Interviewer: How does a small helical binder fit a surface where methionine, leucine and tyrosine lie among charged side chains and strand backbone? That is the problem at this site on a Roadblock/LC7 domain-containing protein from Nitrosopumilus sp.

The target sequence is: MSEEEHYKLSENIMNLDSGIRFVTIIGNQGQMLYRGKRENIENYLDLYDQKLSAEHVLKSWKIRKEFEDAIGKTKFVMAQYEKIRRYTIPIDENRLLYITTEPNLSNNSFIQNIRDLIETFKKTP

The starting minibinder, 65 residues long, is: MKITEEDFEIAKKIFIALLLAGDIKAAYELMNALDDAGNYDEVLILFQILDAFKQYLKRTGRKRQ

Co-folded model of the target and the binder:
């Protein structure tokens, strides 16, 4: 779980689609483990609001886990906004992948491609 | 522009001092200034310092008014 491994995963995800704006990895206590940003994009949120948003994503994820006995594990969450789209995808029990994209990203295999990259990341010692 | 290693060591000390003083607004202003200038690795380090600081306060039972 080195910083270099997070960098490589983030770079591979960024390369999946030019519409990906941010790739952030957050820990189960809200730690900013990594943040990657595409060059020359507009920042809609300052860093305080970006940090607050990531903390809210983690809190929501923990709330969703309360229903796992009834409806199964949360596989991913997608939130559609007017100016961005956001995905939350688990890396493992301790890390969430938090991706911000352009609002109209069109990639039918996007989630599966990310899951495949995550599994490759976890298998590369 | 891009901060030097020497200047970033000073910036880290200032950041920590701002956190200890409770001036979170100024701490974020420092981070935003570095981020606007393209110092993304440095901002990540400052987030990690902030995360450690918040965890320390949580463990010591310090409350927010």
């Amino acid at each position: 779980m080195s910083e270099e491994e997070h960098y490589k995963l983030s770079e591979n995800i960024m390369n999946l689609d030019s519409g990906i704006r941010f790739v952030t990895i957050i820990g189960n206590q809200g730690q900013m483990l990594y943040r990657g940003k595409r060059e020359n994009i507009e920042n809609y949120l300052d860093l305080y609001d970006q940090k607050l948003s990531a903390e809210h994503v983690l809190k929501s994820w923990k709330i969703r886990k309360e229903f796992e006995d009834a409806i199964g594990k949360t596989k991913f969450v997608m939130a559609q906004y007017e100016k961005i789209r956001r995905y939350t995808i688990p890396i493992d029990e301790n890390r969430l992948l938090y991706i911000t994209t352009e609002p109209n990203l069109s990639n039918n295999s996007f989630i599966q491609n990310i899951r495949d990259l995550i599994e490759t990341f976890k298998k590369t010692p | 522009m891009k901060i030097t290693e020497e200047d970033f060591e000073i910036a880290k000390k200032i950041f920590i001092a701002l956190l200890l003083a409770g001036d979170i607004k100024a701490a974020y202003e420092l981070m935003n200034a570095l981020d606007d200038a393209g110092n993304y690795d440095e901002v990540l380090i400052l987030f990690q310092i902030l995360d450690a600081f918040k965890q320390y306060l949580k463990r010591t039972g310090r409350k927010r008014q």

Designer: It has to cover greasy groups without stranding polar ones away from water. Initially, the binder's second helix presents Tyr28, Asn32 and Asp35 around target Leu47, while its third contributes Leu44, Phe47, Asp51 and Lys54. All structures and binding outcomes here are computer predictions, not measurements. Each mutant is compared with the parent sequence, meaning the best binder so far.

Interviewer: What does Leu44Ala do in the binder's third helix?

Designer: It is predicted to weaken binding. Leu44 rests against target Met32 and Tyr34, and with alanine there is no reliable model of the complex. A methyl group is probably too short to reach that surface. The parent keeps leucine.

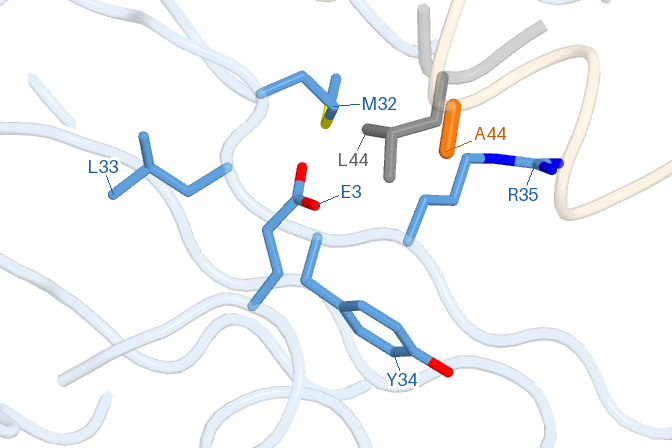
Leu44Ala is shown with the old side chain gray, the new one orange, and target Glu3, Met32, Leu33, Tyr34 and Arg35 blue. In every panel, a dashed line is a polar contact in that particular model; the discussion ignores those that don't recur across predictions.

Interviewer: And Tyr40Gln, earlier in the same helix?

Designer: Predicted affinity increases. Tyrosine only grazes target Arg35 and Lys37, whereas glutamine lies against that lysine and hydrogen bonds to its backbone. Binder Asp35 also gains a salt bridge to the same lysine. A slim, flexible amide seems to suit this polar spot better than a ring. Gln40 joins the parent sequence.

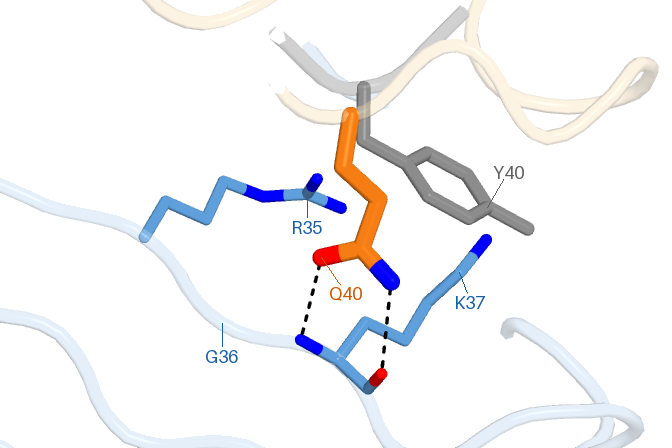
Tyr40Gln is shown beside target Arg35, Gly36 and Lys37.

Interviewer: What about Ala37Lys in the second helix?

Designer: Predicted affinity is essentially unchanged. Neither side chain makes lasting contact with the target, so the added charge has no evident partner there. Alanine stays.

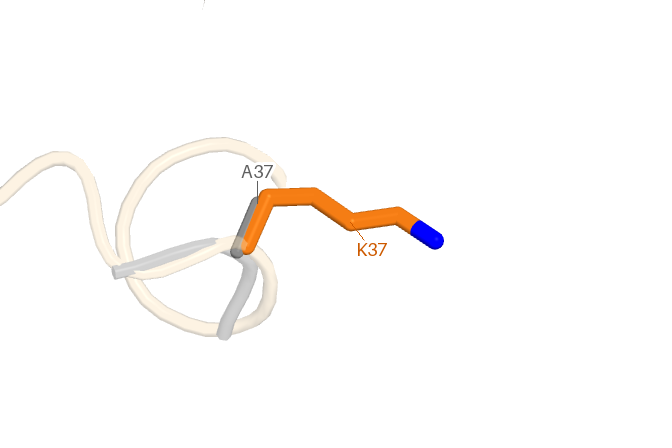
Ala37Lys is shown with no target residue close enough to draw.

Interviewer: How does Met31Gln, also in that helix, fare?

Designer: It is predicted to destabilize the complex. Methionine just brushes target Leu47, while glutamine sits more fully against it, and binder Phe47 gains contact with target Arg35. Those additions do not explain the loss, though placing an amide against leucine may cost it favorable interactions with water. Met31 is retained.

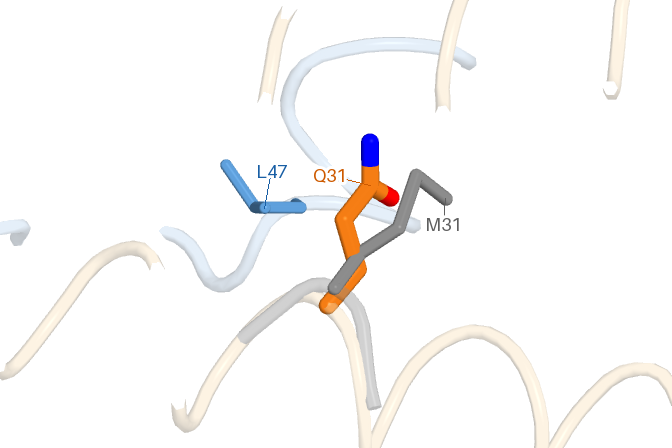
Met31Gln is shown next to target Leu47.

Interviewer: Suppose Tyr28Met, Met31Lys and Asp51Glu come together?

Designer: Predicted affinity decreases sharply, and the mutant has no dependable placement. In the parent, Tyr28 leans on target Leu47 and Tyr48, with Met31 at the edge of that leucine. Binder Asp51 touches target Gln31, hydrogen bonds to the backbone of target Met32 and pairs with target Lys51. Losing a ring, putting charge near leucine or lengthening the acid could each contribute. None is adopted.

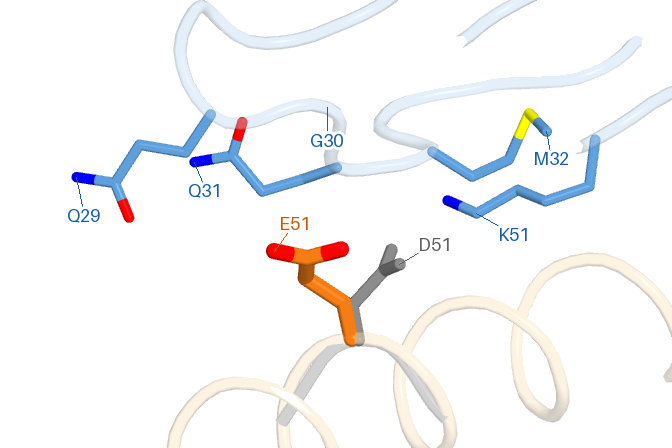
Asp51Glu is overlaid on the parent's pose, with target Gln29, Gly30, Gln31, Met32 and Lys51.

Interviewer: What happens with Tyr28Lys, Asp36Glu and Phe47Gly?

Designer: Together they are predicted to weaken binding greatly, so the parent stands. Binder Asp36 only skims target Asn43, but Phe47 nestles among target Met32, Leu47 and Lys51. Removing both its ring and that of Tyr28 plausibly strips much of the cover from target Leu47, and glycine may loosen the helix. With no trustworthy bound structure, the effects cannot be separated.

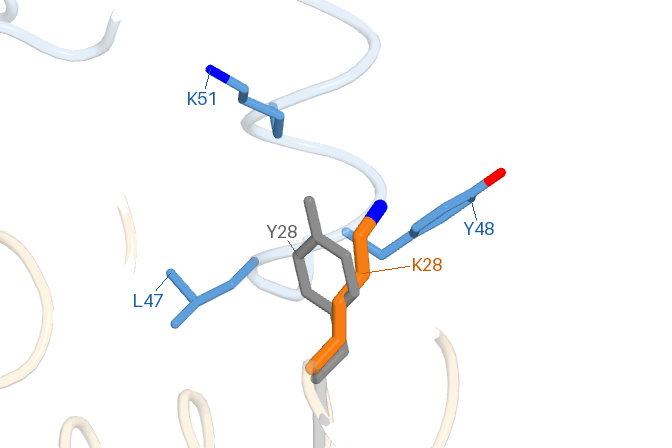
Tyr28Lys is overlaid on the parent's pose, with target Leu47, Tyr48 and Lys51.

Interviewer: And Asp35Tyr with Gln40Phe and Lys54Asn?

Designer: This mutant is predicted to destabilize the complex severely, and is set aside. The parent's Asp35 forms salt bridges with target Arg35 and Lys37, its Gln40 bonds to that lysine's backbone, and its Lys54 pairs with target Glu55. No convincing arrangement emerges for the replacements. They cannot form salt bridges, and phenylalanine lacks glutamine's amide, so lost polar pairing is a likely cause.

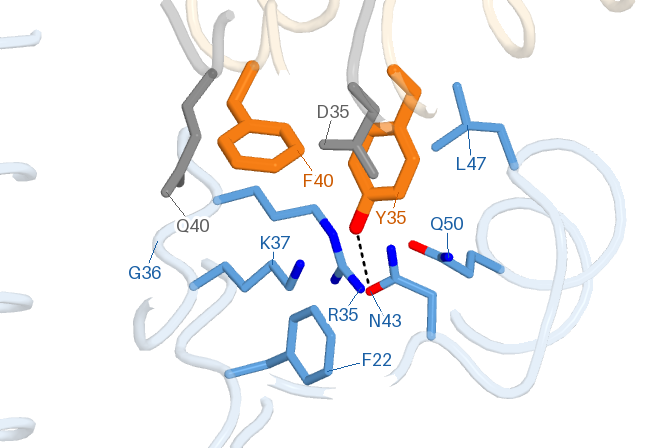
Asp35Tyr and Gln40Phe are shown with target Phe22, Arg35, Gly36, Lys37, Asn43, Leu47 and Gln50.

Interviewer: What does Arg62Ala do, near the binder's C terminus?

Designer: It leaves predicted binding about where it is. This end of the third helix has no persistent contact with the target, whether it carries arginine or alanine. The parent keeps Arg62.

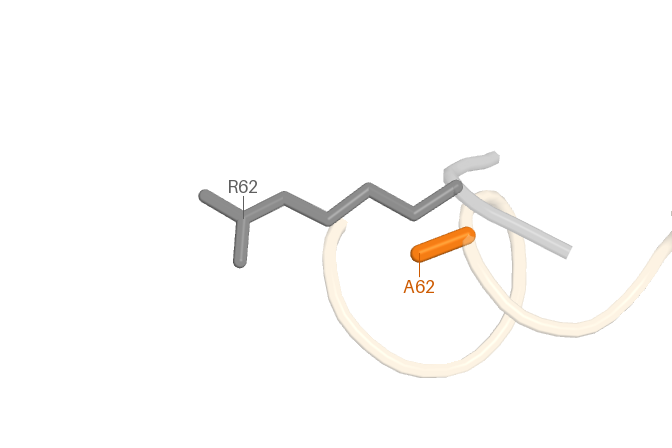
Arg62Ala is shown with no target residue within drawing range.

Interviewer: How about Asp35Ala?

Designer: Predicted affinity decreases. Alanine gives up the salt bridges to target Arg35 and Lys37 and a hydrogen bond to target Asn43, and scarcely reaches target Leu47. Binder Phe47 picks up contact with target Arg35, apparently without compensating. This single substitution suggests that the carboxylate is valuable beside that positive patch, and aspartate stays.

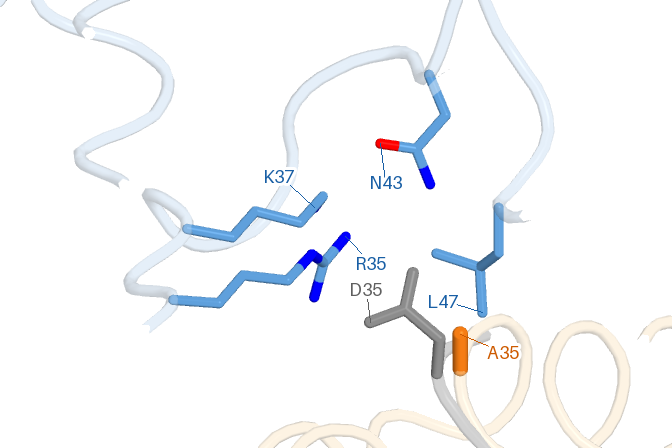
Asp35Ala is shown among target Arg35, Lys37, Asn43 and Leu47.

Interviewer: What comes of Tyr28Val, Asp36Thr and Gln48Tyr?

Designer: Predicted affinity falls steeply, with no well-defined complex, and the parent is retained. Binder Asp36 lightly touches target Asn43, as binder Gln48 does target Glu3, Met32 and Leu33. Tyr28 has more contact to lose, and valine may be too short to span target Leu47 and Tyr48. However, valine and threonine are also less favorable in helices, and the new tyrosine could crowd its neighbors.

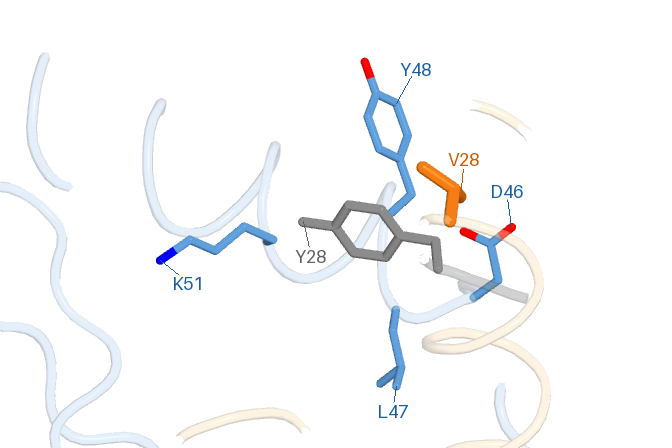
Tyr28Val is overlaid on the parent's pose, with target Asp46, Leu47, Tyr48 and Lys51.

Interviewer: And Asn32Phe in the second helix?

Designer: It is predicted to weaken binding drastically. Asparagine both touches target Leu47 and hydrogen bonds to its backbone, while the mutant cannot be placed with any certainty. Phenylalanine might look like a natural partner for leucine, but its side chain cannot make that bond and may be too bulky. Asn32 remains.

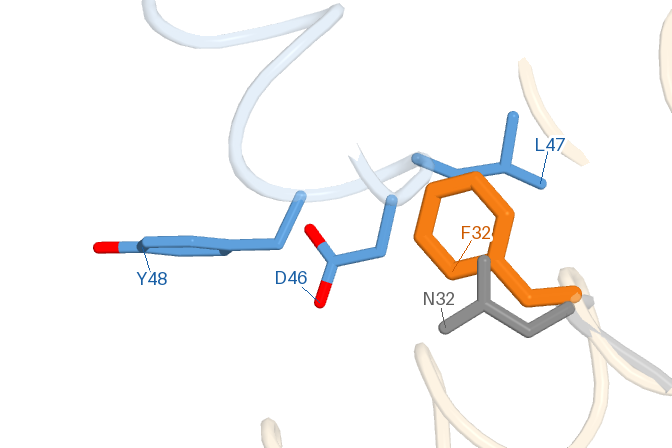
Asn32Phe is overlaid on the parent's pose, with target Asp46, Leu47 and Tyr48.

Interviewer: How do Tyr28His, Asp35Asn and Leu44Val fare together?

Designer: They are predicted to destabilize the complex greatly, leaving no credible binding mode, and are not kept. Each looks conservative, yet histidine offers target Leu47 and Tyr48 a smaller ring, asparagine removes the charge facing target Arg35 and Lys37, and valine has less reach toward target Met32 and Tyr34. How the loss divides among them is unknown.

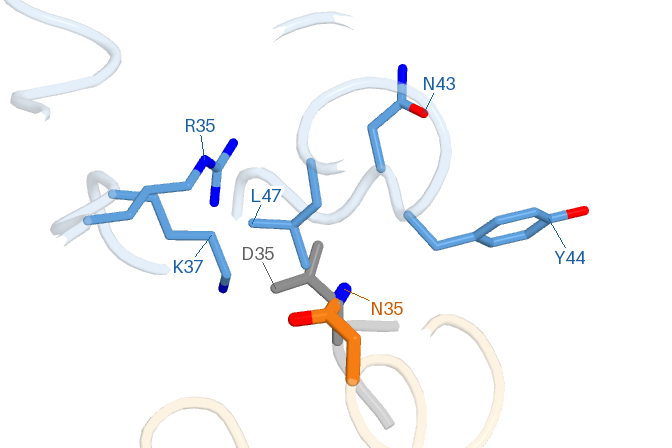
Asp35Asn is shown with target Arg35, Lys37, Asn43, Tyr44 and Leu47.

Interviewer: What about Asp51Ser in the third helix?

Designer: There is a large decrease in predicted affinity, and the bound arrangement becomes uncertain. Aspartate links the backbone of target Met32 with the charge of target Lys51 while resting on target Gln31. Serine can hydrogen bond, but being shorter and neutral, it probably cannot do both jobs. Asp51 is retained.

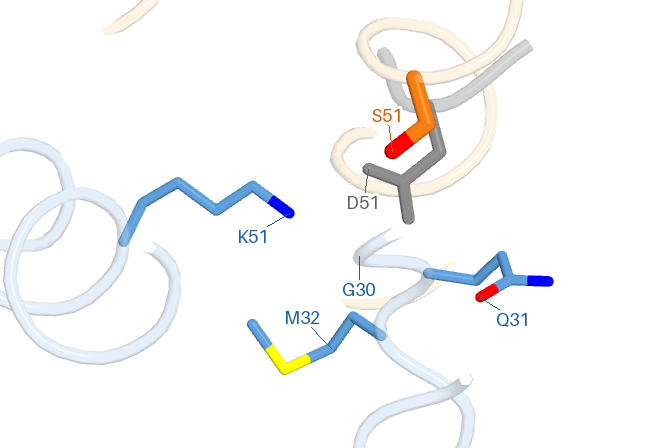
Asp51Ser is shown beside target Gly30, Gln31, Met32 and Lys51.

Interviewer: What does Leu44Ala do now that the parent carries Gln40?

Designer: Here it is predicted to weaken binding severely. Leucine still lies against target Met32 and Tyr34, and alanine again yields no reliable complex. The hydrogen bond from Gln40 apparently cannot make up for so short a side chain, so the parent is unchanged.

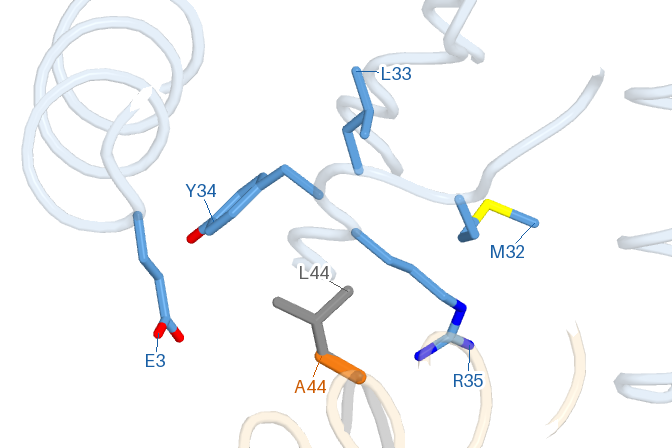
Leu44Ala is shown with target Glu3, Met32, Leu33, Tyr34 and Arg35.

Interviewer: And Asn32Arg?

Designer: Predicted affinity decreases, so asparagine stays. Arginine loses the backbone hydrogen bond to target Leu47 and keeps only a glancing contact. Elsewhere, binder Phe47 gains contact with target Arg35, and binder Gln48 bonds to the backbone of target Met32. Taken with the phenylalanine result, this suggests that position 32 depends on a short, accurately placed polar group.

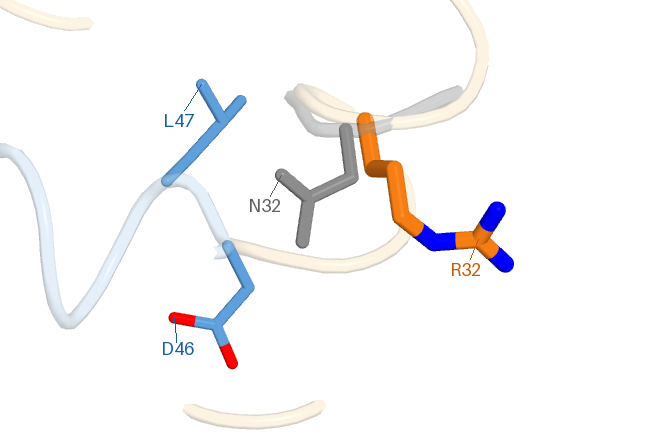
Asn32Arg is shown next to target Asp46 and Leu47.

Interviewer: What happens with Leu44Asn?

Designer: It is predicted to strengthen binding greatly. Where leucine touches target Met32 and Tyr34, asparagine lies along target Tyr34 and Arg35 and hydrogen bonds to that arginine's backbone. It seems to preserve the reach that alanine lacks while satisfying a polar group on the strand. The gain comes even though binder Lys54 now sits near the like charge of target Lys51. Asn44 enters the parent sequence.

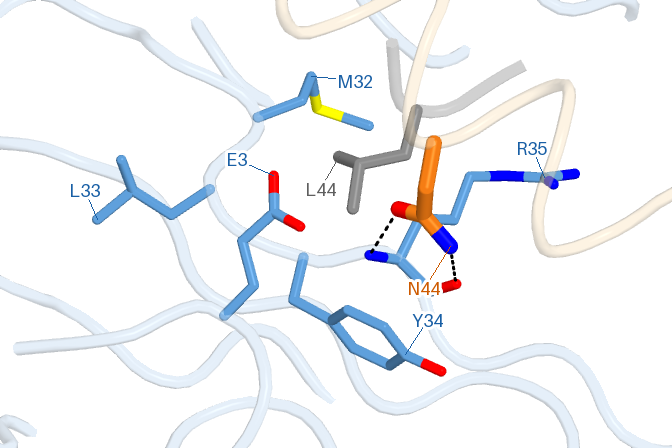
Leu44Asn is shown with target Glu3, Met32, Leu33, Tyr34 and Arg35.

Interviewer: How about Leu30Ile, Gln48Arg and Tyr56Glu?

Designer: The combination is predicted to stabilize the complex, and all three are carried forward. In the current parent, Gln48 hydrogen bonds to target Glu3, and arginine turns that into a salt bridge. Binder positions 30 and 56 have no sustained target contact before or after. The charge pair is a plausible explanation, but no mutant isolates it.

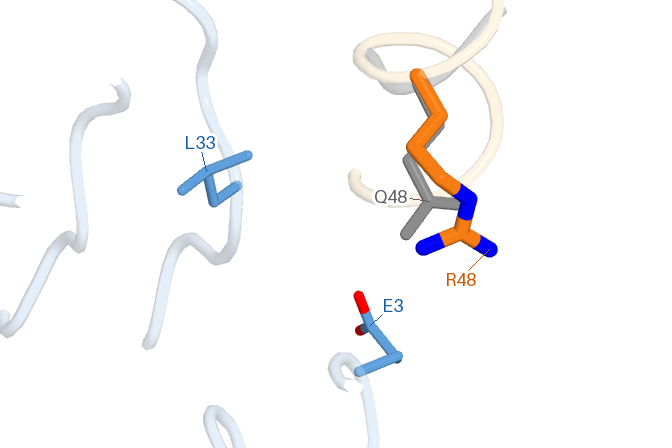
Gln48Arg is shown beside target Glu3 and Leu33.

Interviewer: What do Ala33Ser, Thr60Ile and Arg62Ala do?

Designer: Predicted affinity holds roughly level. Position 33 in the binder's second helix and positions 60 and 62 in its third do not consistently engage the target in either form. The substitutions are not adopted.

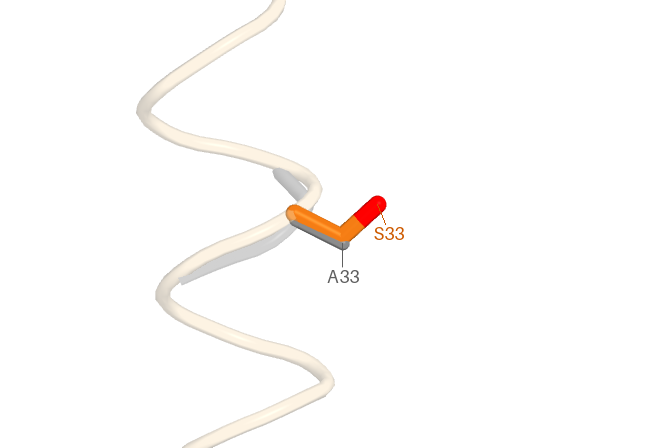
Ala33Ser is shown with no target residue near enough to include.

Interviewer: And Asn32Leu, Asp35Trp and Phe47Trp?

Designer: They are predicted to weaken binding by a wide margin, with no dependable model of the complex, so the parent stands. Leucine cannot reproduce Asn32's bond to the backbone of target Leu47, and tryptophan cannot replace Asp35's salt bridges. A larger ring at binder position 47 may also fit poorly among target Met32, Arg35, Leu47 and Lys51, although its own effect is unresolved.

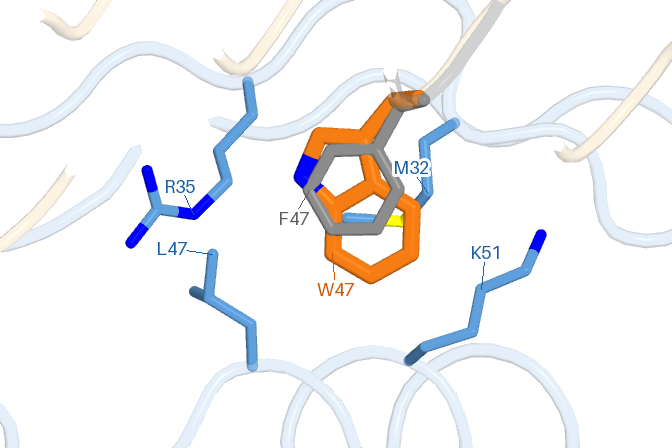
Phe47Trp is overlaid on the parent's pose, with target Met32, Arg35, Leu47 and Lys51.

Interviewer: Which design comes out best overall?

Designer: The one carrying Leu30Ile, Tyr40Gln, Leu44Asn, Gln48Arg and Tyr56Glu. It is predicted to bind far more strongly than the starting design, and its interface is modelled with confidence.

Its sequence is: MKITEEDFEIAKKIFIALLLAGDIKAAYEIMNALDDAGNQDEVNILFRILDAFKQELKRTGRKRQ

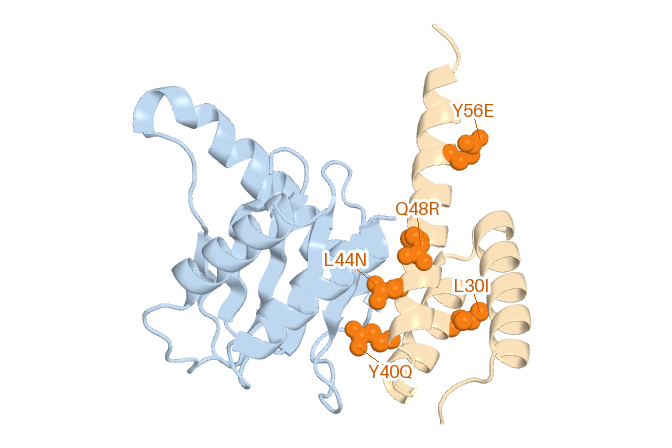
The whole final complex is shown with the target pale blue, the binder pale orange, and side chains that differ from the start as orange spheres.

Interviewer: What does this target want from a binder?

Designer: The predictions favor polar side chains that reach its backbone: binder Asn32 to target Leu47, binder Gln40 to target Lys37, and binder Asn44 to target Arg35. They also favor short acids beside its positive charges, with binder Asp35 facing target Arg35 and Lys37, and binder Asp51 joining target Lys51 to the backbone of target Met32. Single substitutions support each of these choices.

Around them, the favored design covers target Leu47 with the binder's aromatic Tyr28 and Phe47 and nonpolar Met31 and Val43. Binder Arg48 and Lys54 supply positive partners for target Glu3 and Glu55. The evidence for those rings and positive charges is less direct, because they change only in combinations, and Val43 is never varied.

The predictions argue against shrinking binder position 44 to alanine, putting bulky residues at 32, making 31 polar, or removing the acids at 35 and 51. Substitutions confined to positions away from the target make little difference. What they favor is a covered leucine on the target, flanked by binder amides and acids of the length needed to meet its backbone and charges.